# Shaping a minibinder for a retroviral-type aspartyl protease

The target is a bacterial protein, or one domain of it, from the retroviral aspartyl protease family. The site spans strands, loops and short helical stretches, mixing hydrophobic and charged side chains.

Target sequence: MRDAQRFSFTEGFDAFGVPDALPQMPLNLIYLGSELEVLALLDTGASVNVLPYNVGLQLGAVWEEQTTSVTLAGNLASVEARGLLVSAQIGNFDPVRLVFAWSQSDEAPLLLGRMNFFLEFDVCFYRSQLIFEVRPKLQNGL

Starting binder, 86 residues: SKNITIGYANEKVMSLILTNILLIGQLKRAGLTREEYLRKLRELYEAAEKEIEADLKAVEATGNPEKIRIVKEAREEIRKIYKENA

Co-folded model of the target and the binder:
């Protein structure tokens, strides 16, 4: 039985032209019968998962139906966000519910953060090998 | 570390509260009869109560009074949310 799924970092360059690599993970988002494959950045510095505006629209979410406001920090704080509950399929794991701050900006990044991706999964980063491993948290883990 | 553990308890509690608010919102938009709505709402409540009780047992084992208080307050908030939407 598989205890973890292995993924590769996405290689590129930073703003200074220096080679860089980011832990971006493919996942299938499921909302009210619609499915969408996306690439999300695993970001332990993000307090909450973030979903770009256009991605929520592609899932079939209706902005006016989401009535719970979420305040984001930093450069995203100037744009309204609303809570959106989306099922996520990662590798061959059972689907989990993820809570997104659905940003009213197409420029928002697609992030998986502490609330609640890292509450549901443990992650090991092997940056020198450009891989990371993801596994569901154990039920009795403190 | 005390700071890390306190932060985890807060994040878990906030995630639980927000998740349940969003679940109830989805249920209200599902076009259900009053009887179907109440039955499914009770199922959501029972699942939430089970999860928060497990969280409370976990924090009680730590003996940390701040974490225990936070989870107990979350339990009361969950109960209030479900009562108000019944």
């Amino acid at each position: 039985m598989r205890d973890a799924q292995r993924f590769s970092f996405t290689e590129g360059f930073d703003a200074f032209g220096v080679p860089d690599a980011l832990p971006q993970m493919p996942l299938n988002l499921i909302y009210l019968g619609s499915e969408l494959e996306v690439l999300a950045l695993l970001d332990t510095g993000a307090s909450v998962n973030v979903l770009p505006y256009n991605v929520g629209l592609q899932l079939g979410a209706v902005w006016e139906e989401q009535t719970t406001s979420v305040t984001l920090a930093g450069n995203l704080a100037s744009v309204e966000a609303r809570g959106l509950l989306v099922s996520a399929q990662i590798g061959n794991f059972d689907p989990v519910r993820l809570v997104f701050a659905w940003s009213q900006s197409d420029e928002a990044p697609l992030l998986l953060g502490r609330m609640n991706f890292f509450l549901e999964f443990d992650v090991c980063f092997y940056r020198s090998q450009l891989i990371f491993e993801v596994r569901p948290k154990l039920q009795n883990g403190l | 570390s005390k700071n890390i553990t306190i932060g985890y308890a807060n994040e878990k509690v906030m995630s639980l509260i927000l998740t349940n608010i969003l679940l109830i919102g989805q249920l209200k938009r599902a076009g259900l009869t009053r009887e179907e709505y109440l039955r499914k709402l009770r199922e959501l409540y029972e699942a939430a109560e089970k999860e928060i009780e497990a969280d409370l047992k976990a924090v009680e084992a730590t003996g940390n009074p701040e974490k225990i208080r936070i989870v107990k307050e979350a339990r009361e908030e969950i109960r209030k949310i479900y009562k108000e939407n019944a």

The binder's helix 1 lies across the site, running from target L119 and M115 past V99 and L85 to E65, while helix 2 reaches target L142. All structures and binding effects here are computed predictions, however plausible, and none has been measured. Each design changes the running best, initially the starting binder.

## The face of helix 1

What does Y8S+S15F+R29K do to the starting binder? It scores far below it. F15 reaches more of the target than serine does, adding V99, N116 and L119. But S8 gives up tyrosine's contact with target L119, and K29 lacks arginine's salt bridge and backbone hydrogen bond to target E65. Those losses may outweigh the gain.

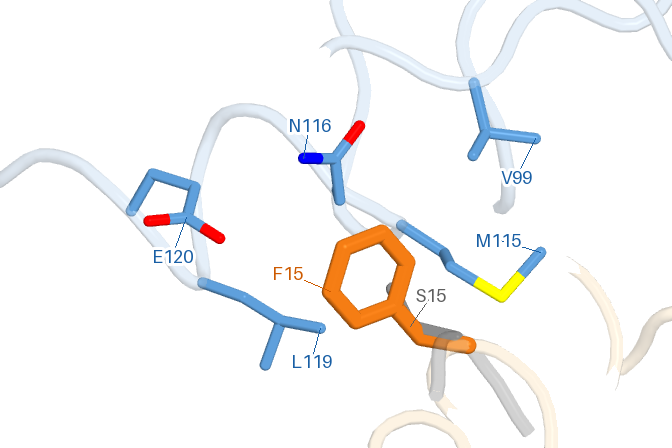
S15F by target V99, M115, N116 and L119, with the old side chain gray, the new one orange and target residues blue. The close-ups each come from a single predicted structure, whose polar contacts are dashed; the text counts only contacts that most of the models share.

How does S15Y+Q26E compare? It scores about level with the start and is not kept. Y15 spreads over target V99, M115, N116 and L119, while E26, lacking glutamine's amide donor, loses the hydrogen bond to the target's L85 backbone. Binder L22 also loses some contact, so gains and losses may cancel.

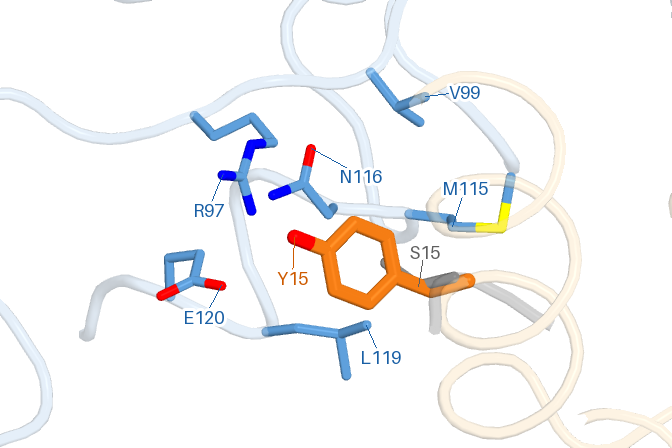
S15Y with target V99, M115, N116 and L119.

What about L23I+Q26Y? The pair is expected to hurt. I23 still meets target L85 but no longer R97. The bulky Y26 rests against target L32 instead, giving up both the contact and the backbone hydrogen bond with L85.

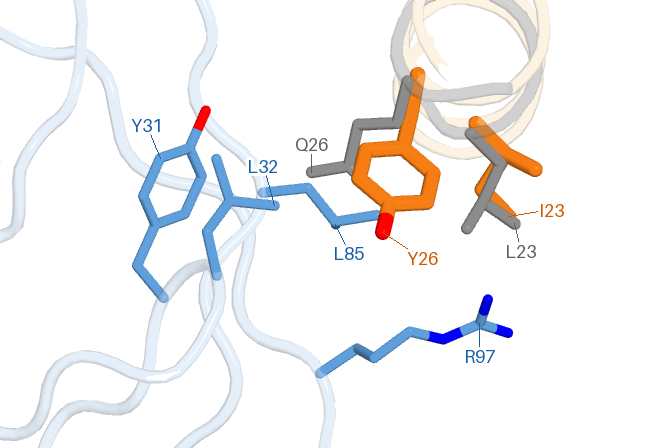
Q26Y and L23I with target L32, L85 and R97.

Where does S15I+L22N+Q26F land? Far below the start, with no reliable placement on the target. L22 normally sits against target G83, L84, L85 and V99, a hydrophobic patch that probably suits asparagine poorly. S15I and the loss of Q26's amide could also contribute.

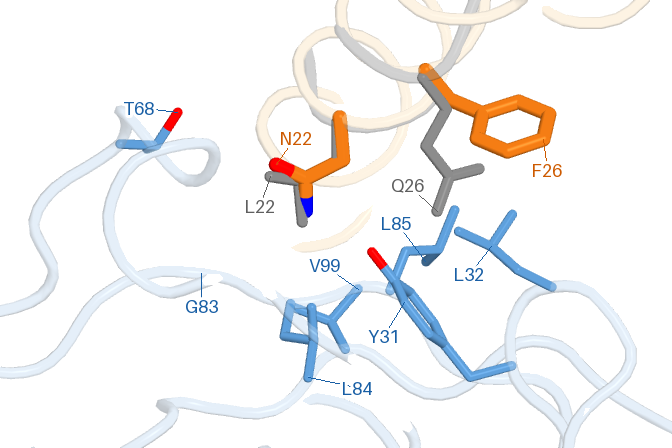
L22N and Q26F, overlaid on the earlier pose, near target G83, L84, L85 and V99.

How does S15Y+T19Y+I21K fare? It scores above the start and becomes the running best. Y15 again covers target V99, M115, N116 and L119. Where T19 only grazes the target, Y19 lies against L85, R97 and V99, while position 21 stays marginal beside target T68. The broad rings plausibly fill space that small side chains leave open, though no change is isolated.

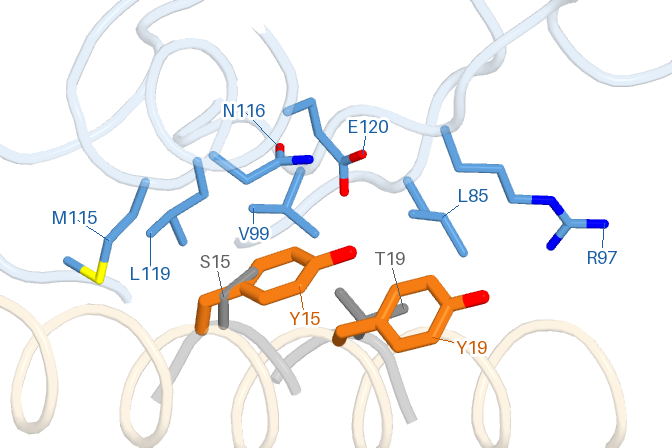
S15Y and T19Y with target L85, R97, V99, M115 and L119.

## Around target R114, M115 and L119

What happens with A9I+E11I+L18A? The design scores far below the running best, and its docking is uncertain. A9 is peripheral, but isoleucine cannot reproduce E11's salt bridge to target R114, and alanine is probably too short to replace L18 against target V99.

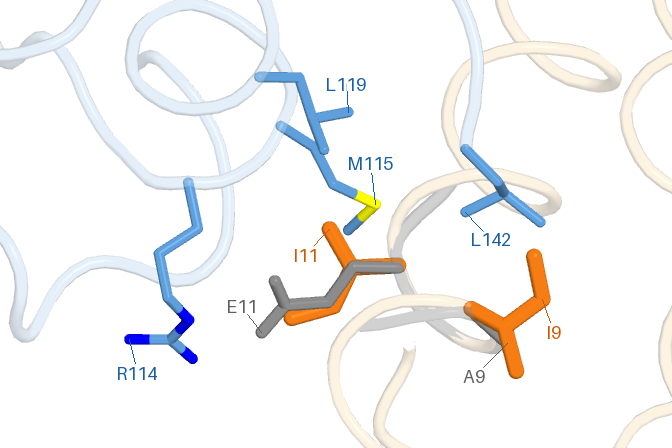
E11I and A9I, overlaid on the earlier pose, near target R114, M115 and L142.

And K12L+Y15L? This is expected to hurt greatly, and no dependable complex emerges. In the running best, K12 lies against target L119 and L142, next to the area Y15 covers. Leucine is hydrophobic but may lack the reach of either.

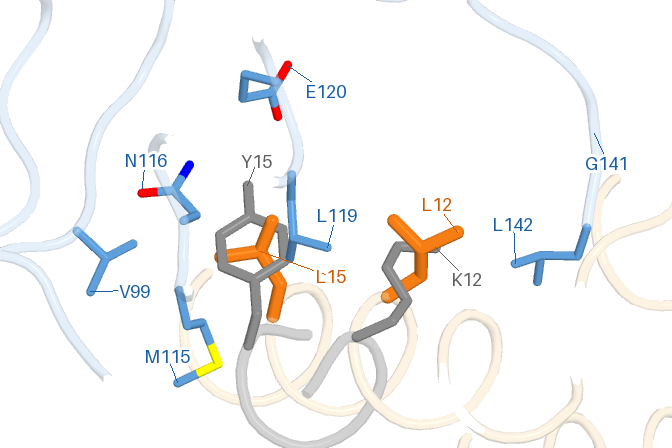
Y15L and K12L with target V99, M115, L119 and L142.

What follows from M14F+D55N+A58K? The design scores below the running best, and the binder settles differently. F14 meets target V70 in place of M115. On helix 2, both changed positions lose target L142, including D55's hydrogen bond to its backbone, and binder Y8 comes away from target L119 and L142. That end of the interface appears to loosen.

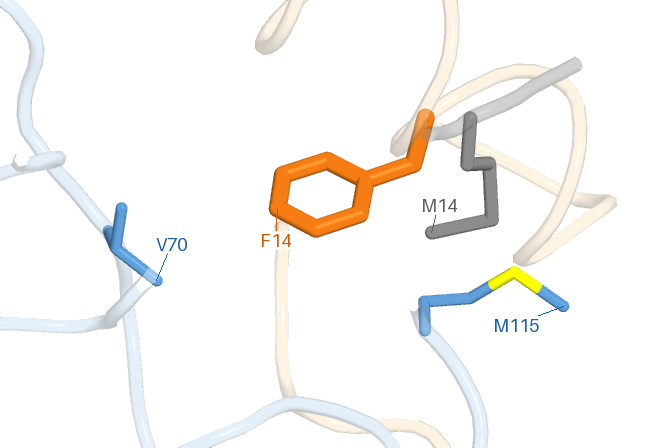
M14F with target V70 and M115.

## The strands bearing target L85 and V99

What is the effect of L22V+L23H? It is expected to hurt. The shorter V22 keeps target G83, L84 and L85 and gains T68, but falls short of V99. H23 stays on target L85 and adds a hydrogen bond to R97, which does not rescue the pair.

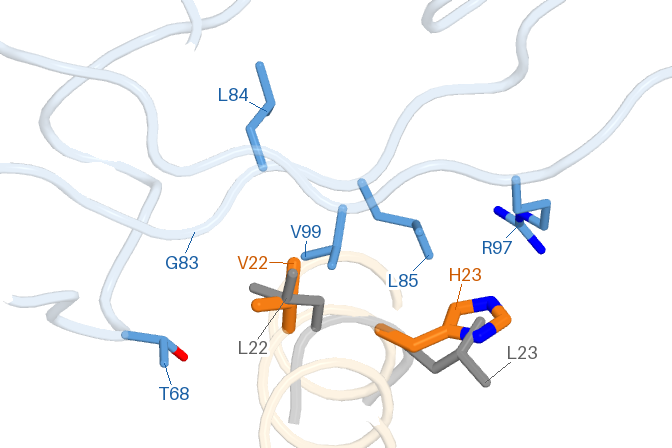
L22V and L23H with target T68, L85, R97 and V99.

How do the rings of Y15F+L22F fit in? The design scores far below the running best and has no trustworthy binding position. F15 removes only a hydroxyl, whereas F22 puts a rigid ring where leucine meets the target strands. Crowding is plausible, but the changes cannot be separated.

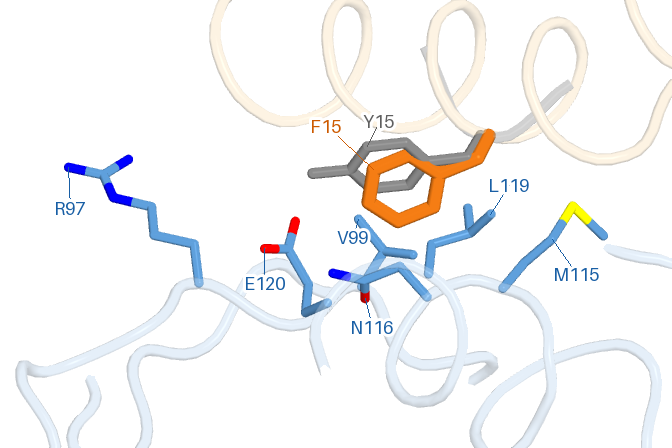
Y15F, overlaid on the earlier pose, near target V99, M115, N116 and L119.

What about Y15S+L22K? A large drop is expected, again without a clear placement. Serine gives back the area tyrosine covers, and lysine brings a charge to the hydrophobic strand patch. Since the starting binder docks with S15, K22 is the stronger suspect.

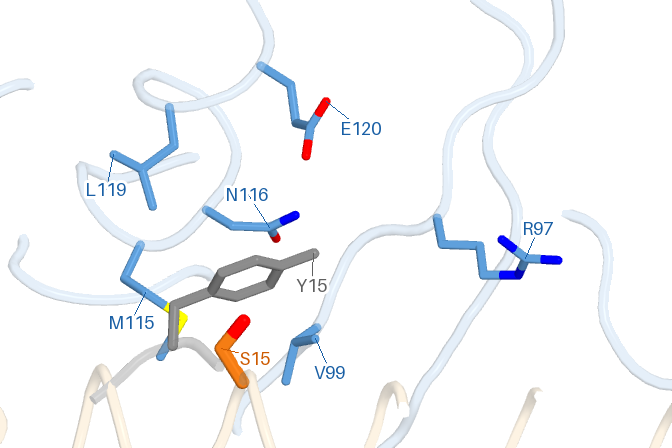
Y15S with target V99, M115, N116 and L119.

Where does M14N+L23A leave the binder? It scores above the running best and takes its place. N14 keeps the contact with target M115, while A23 only brushes target L85, which leucine rests against. Target R97 gains a hydrogen bond from binder Y15 and a salt bridge with binder E51. Trimming position 23 may give that arginine room, although N14 could share the credit.

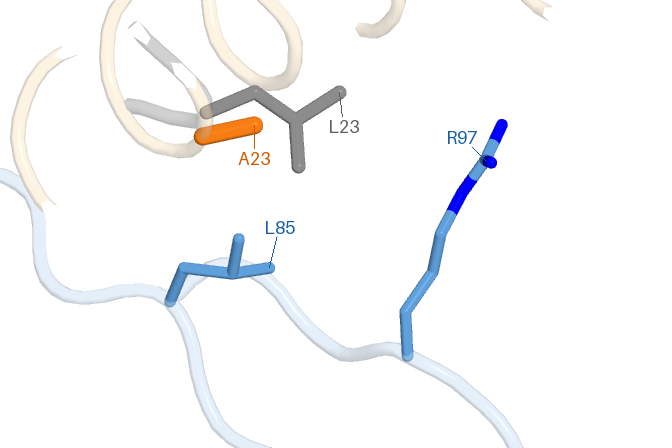
L23A with target L85 and R97.

## The ends of the interface and the outer helices

What does I6K+Y8S+V71A do? It scores below the running best, with the binder repositioned. Position 6 makes no lasting contact either way, and helix 3's position 71 loses only a glancing touch. S8, however, leaves target L119 and L142, and binder I4, K12 and D55 lose interactions with L142. Both designs containing Y8S decline, suggesting that the ring steadies this end.

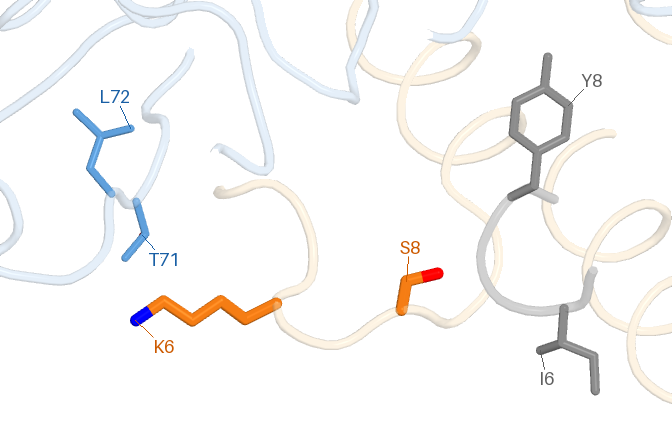
Y8S and I6K, with the old binder overlaid on the new pose, near target T71 and L72.

How does A9L+Q26E compare? It scores about the same and is not kept. L9 makes fuller contact with target L142, and E26 trades the hydrogen bond to target L85 for a salt bridge with R97. Binder Y15 and Y19 lose their interactions with R97, so the arginine may simply be switching partners.

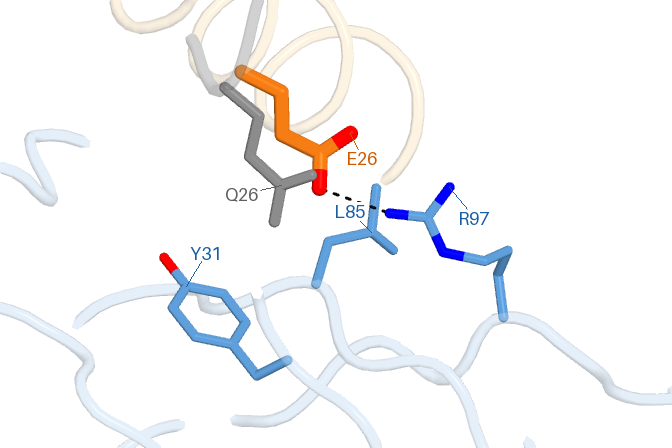
Q26E with target Y31, L85 and R97.

And L16M+Q26E? Little difference is expected, so the running best stays. M16 loses leucine's faint contact with target R97. E26 again pairs with R97, this time leaving target L85 altogether, and binder Y15 hydrogen-bonds to target N116 instead. These rearrangements seem to balance.

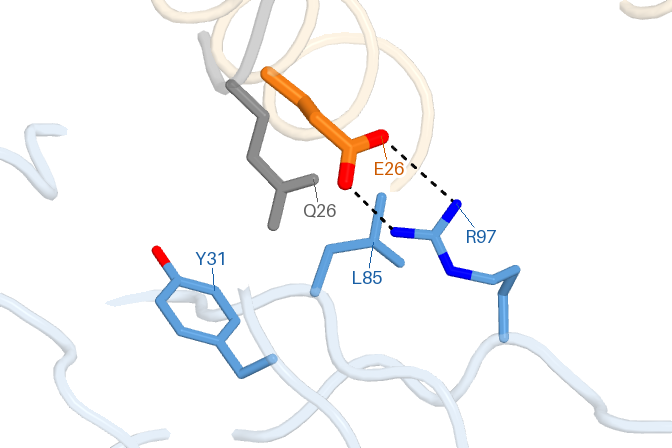
Q26E beside target Y31, L85 and R97.

What comes of Y19M+R29N? The design scores far below the running best. M19 meets the same target residues as tyrosine, though without a flat ring. N29 keeps the backbone hydrogen bond to target E65 but loses the salt bridge and the hydrogen bond to Q66. Binder E11's salt bridge to target R114 also disappears, suggesting a weaker hold at both ends of helix 1.

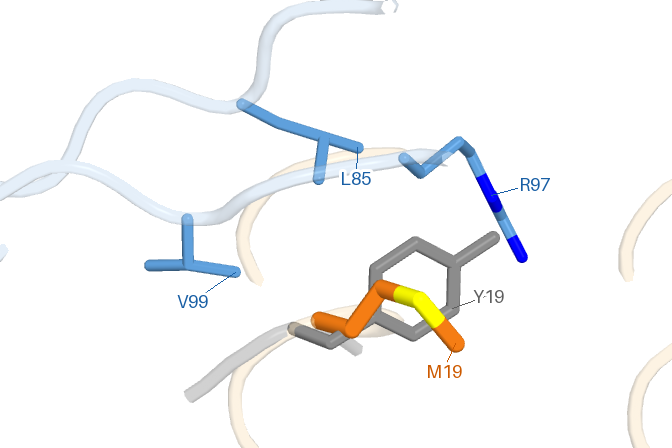
Y19M with target L85, R97 and V99.

How does Y15K+L22I fare? It is expected to hurt badly, and the model cannot place it with confidence. Lysine replaces a ring that hydrogen-bonds to target R97 with a positive charge that could repel it. Isoleucine matches leucine's size, but branches nearer the backbone and may fit the strands less well.

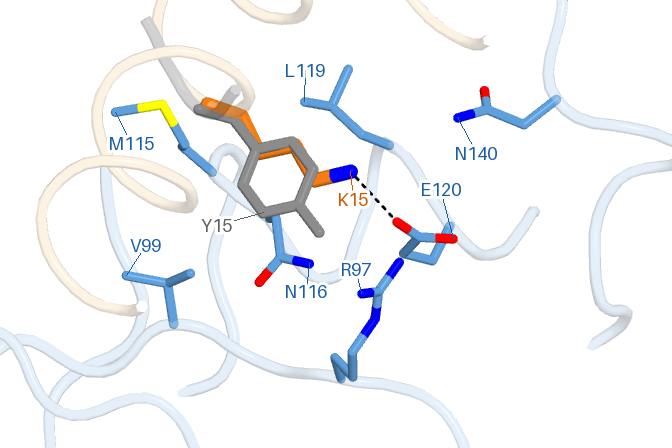
Y15K with target R97, V99, M115 and L119.

What does N10Q+K67L+R79K change? It scores level with the running best and is not adopted. Position 10 on helix 1 and positions 67 and 79 on helix 3 have no persistent contact with the target before or after, which fits the unchanged result.

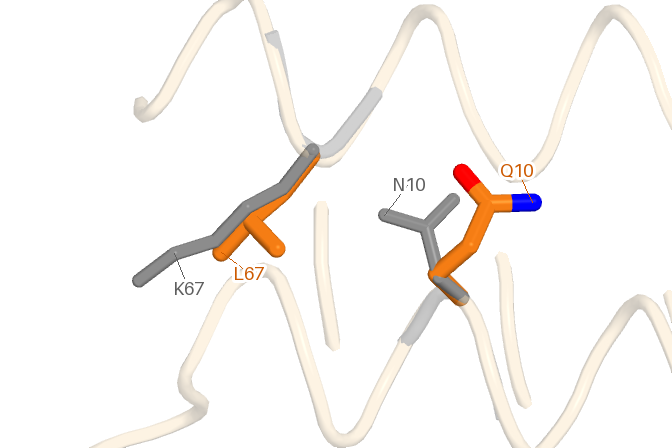
N10Q and K67L, with no target residue near enough to draw.

## The whole interface

The best design overall carries M14N+S15Y+T19Y+I21K+L23A. It scores far above the start, and its predicted interface is confident.

Final binder: SKNITIGYANEKVNYLILYNKLAIGQLKRAGLTREEYLRKLRELYEAAEKEIEADLKAVEATGNPEKIRIVKEAREEIRKIYKENA

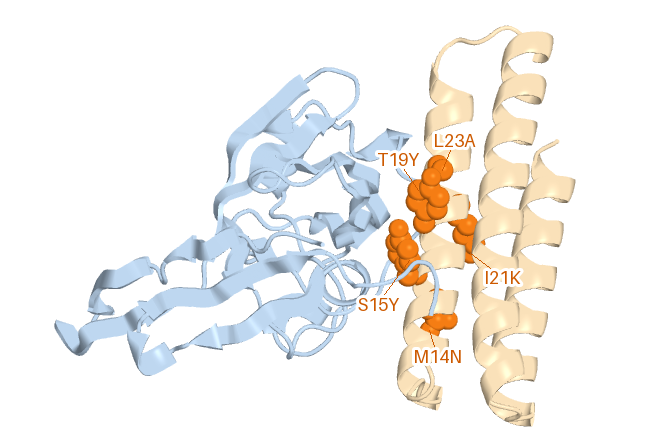
The final complex, with the target pale blue, the binder pale orange and side chains that differ from the start as orange spheres.

The predictions favor a helix with an aromatic and hydrophobic center. Binder Y15 covers target V99, M115, N116 and L119, and Y19 covers L85, R97 and V99. L18 rests against target V99 and L22 against G83, L84, L85 and V99. Every design replacing L22 scores lower, though each carries other changes too.

Around this center, the predictions favor complementary charges: binder E11 with target R114, R29 with E65, and E51 with R97. Y8 and K12 supply long side chains against target L119 and L142, while D55 and the small A58 meet L142 from helix 2. N14 and A23 are favored as a pair. Position 26 accommodates glutamine, which bonds to the target's L85 backbone, or glutamate, which can pair with R97.

The predictions argue against shrinking Y8, replacing the central tyrosines or leucines, removing the charge at 11 or the arginine at 29, and placing rings at 14 or 26. Because the changes come in groups, these cautions are inferences about single positions.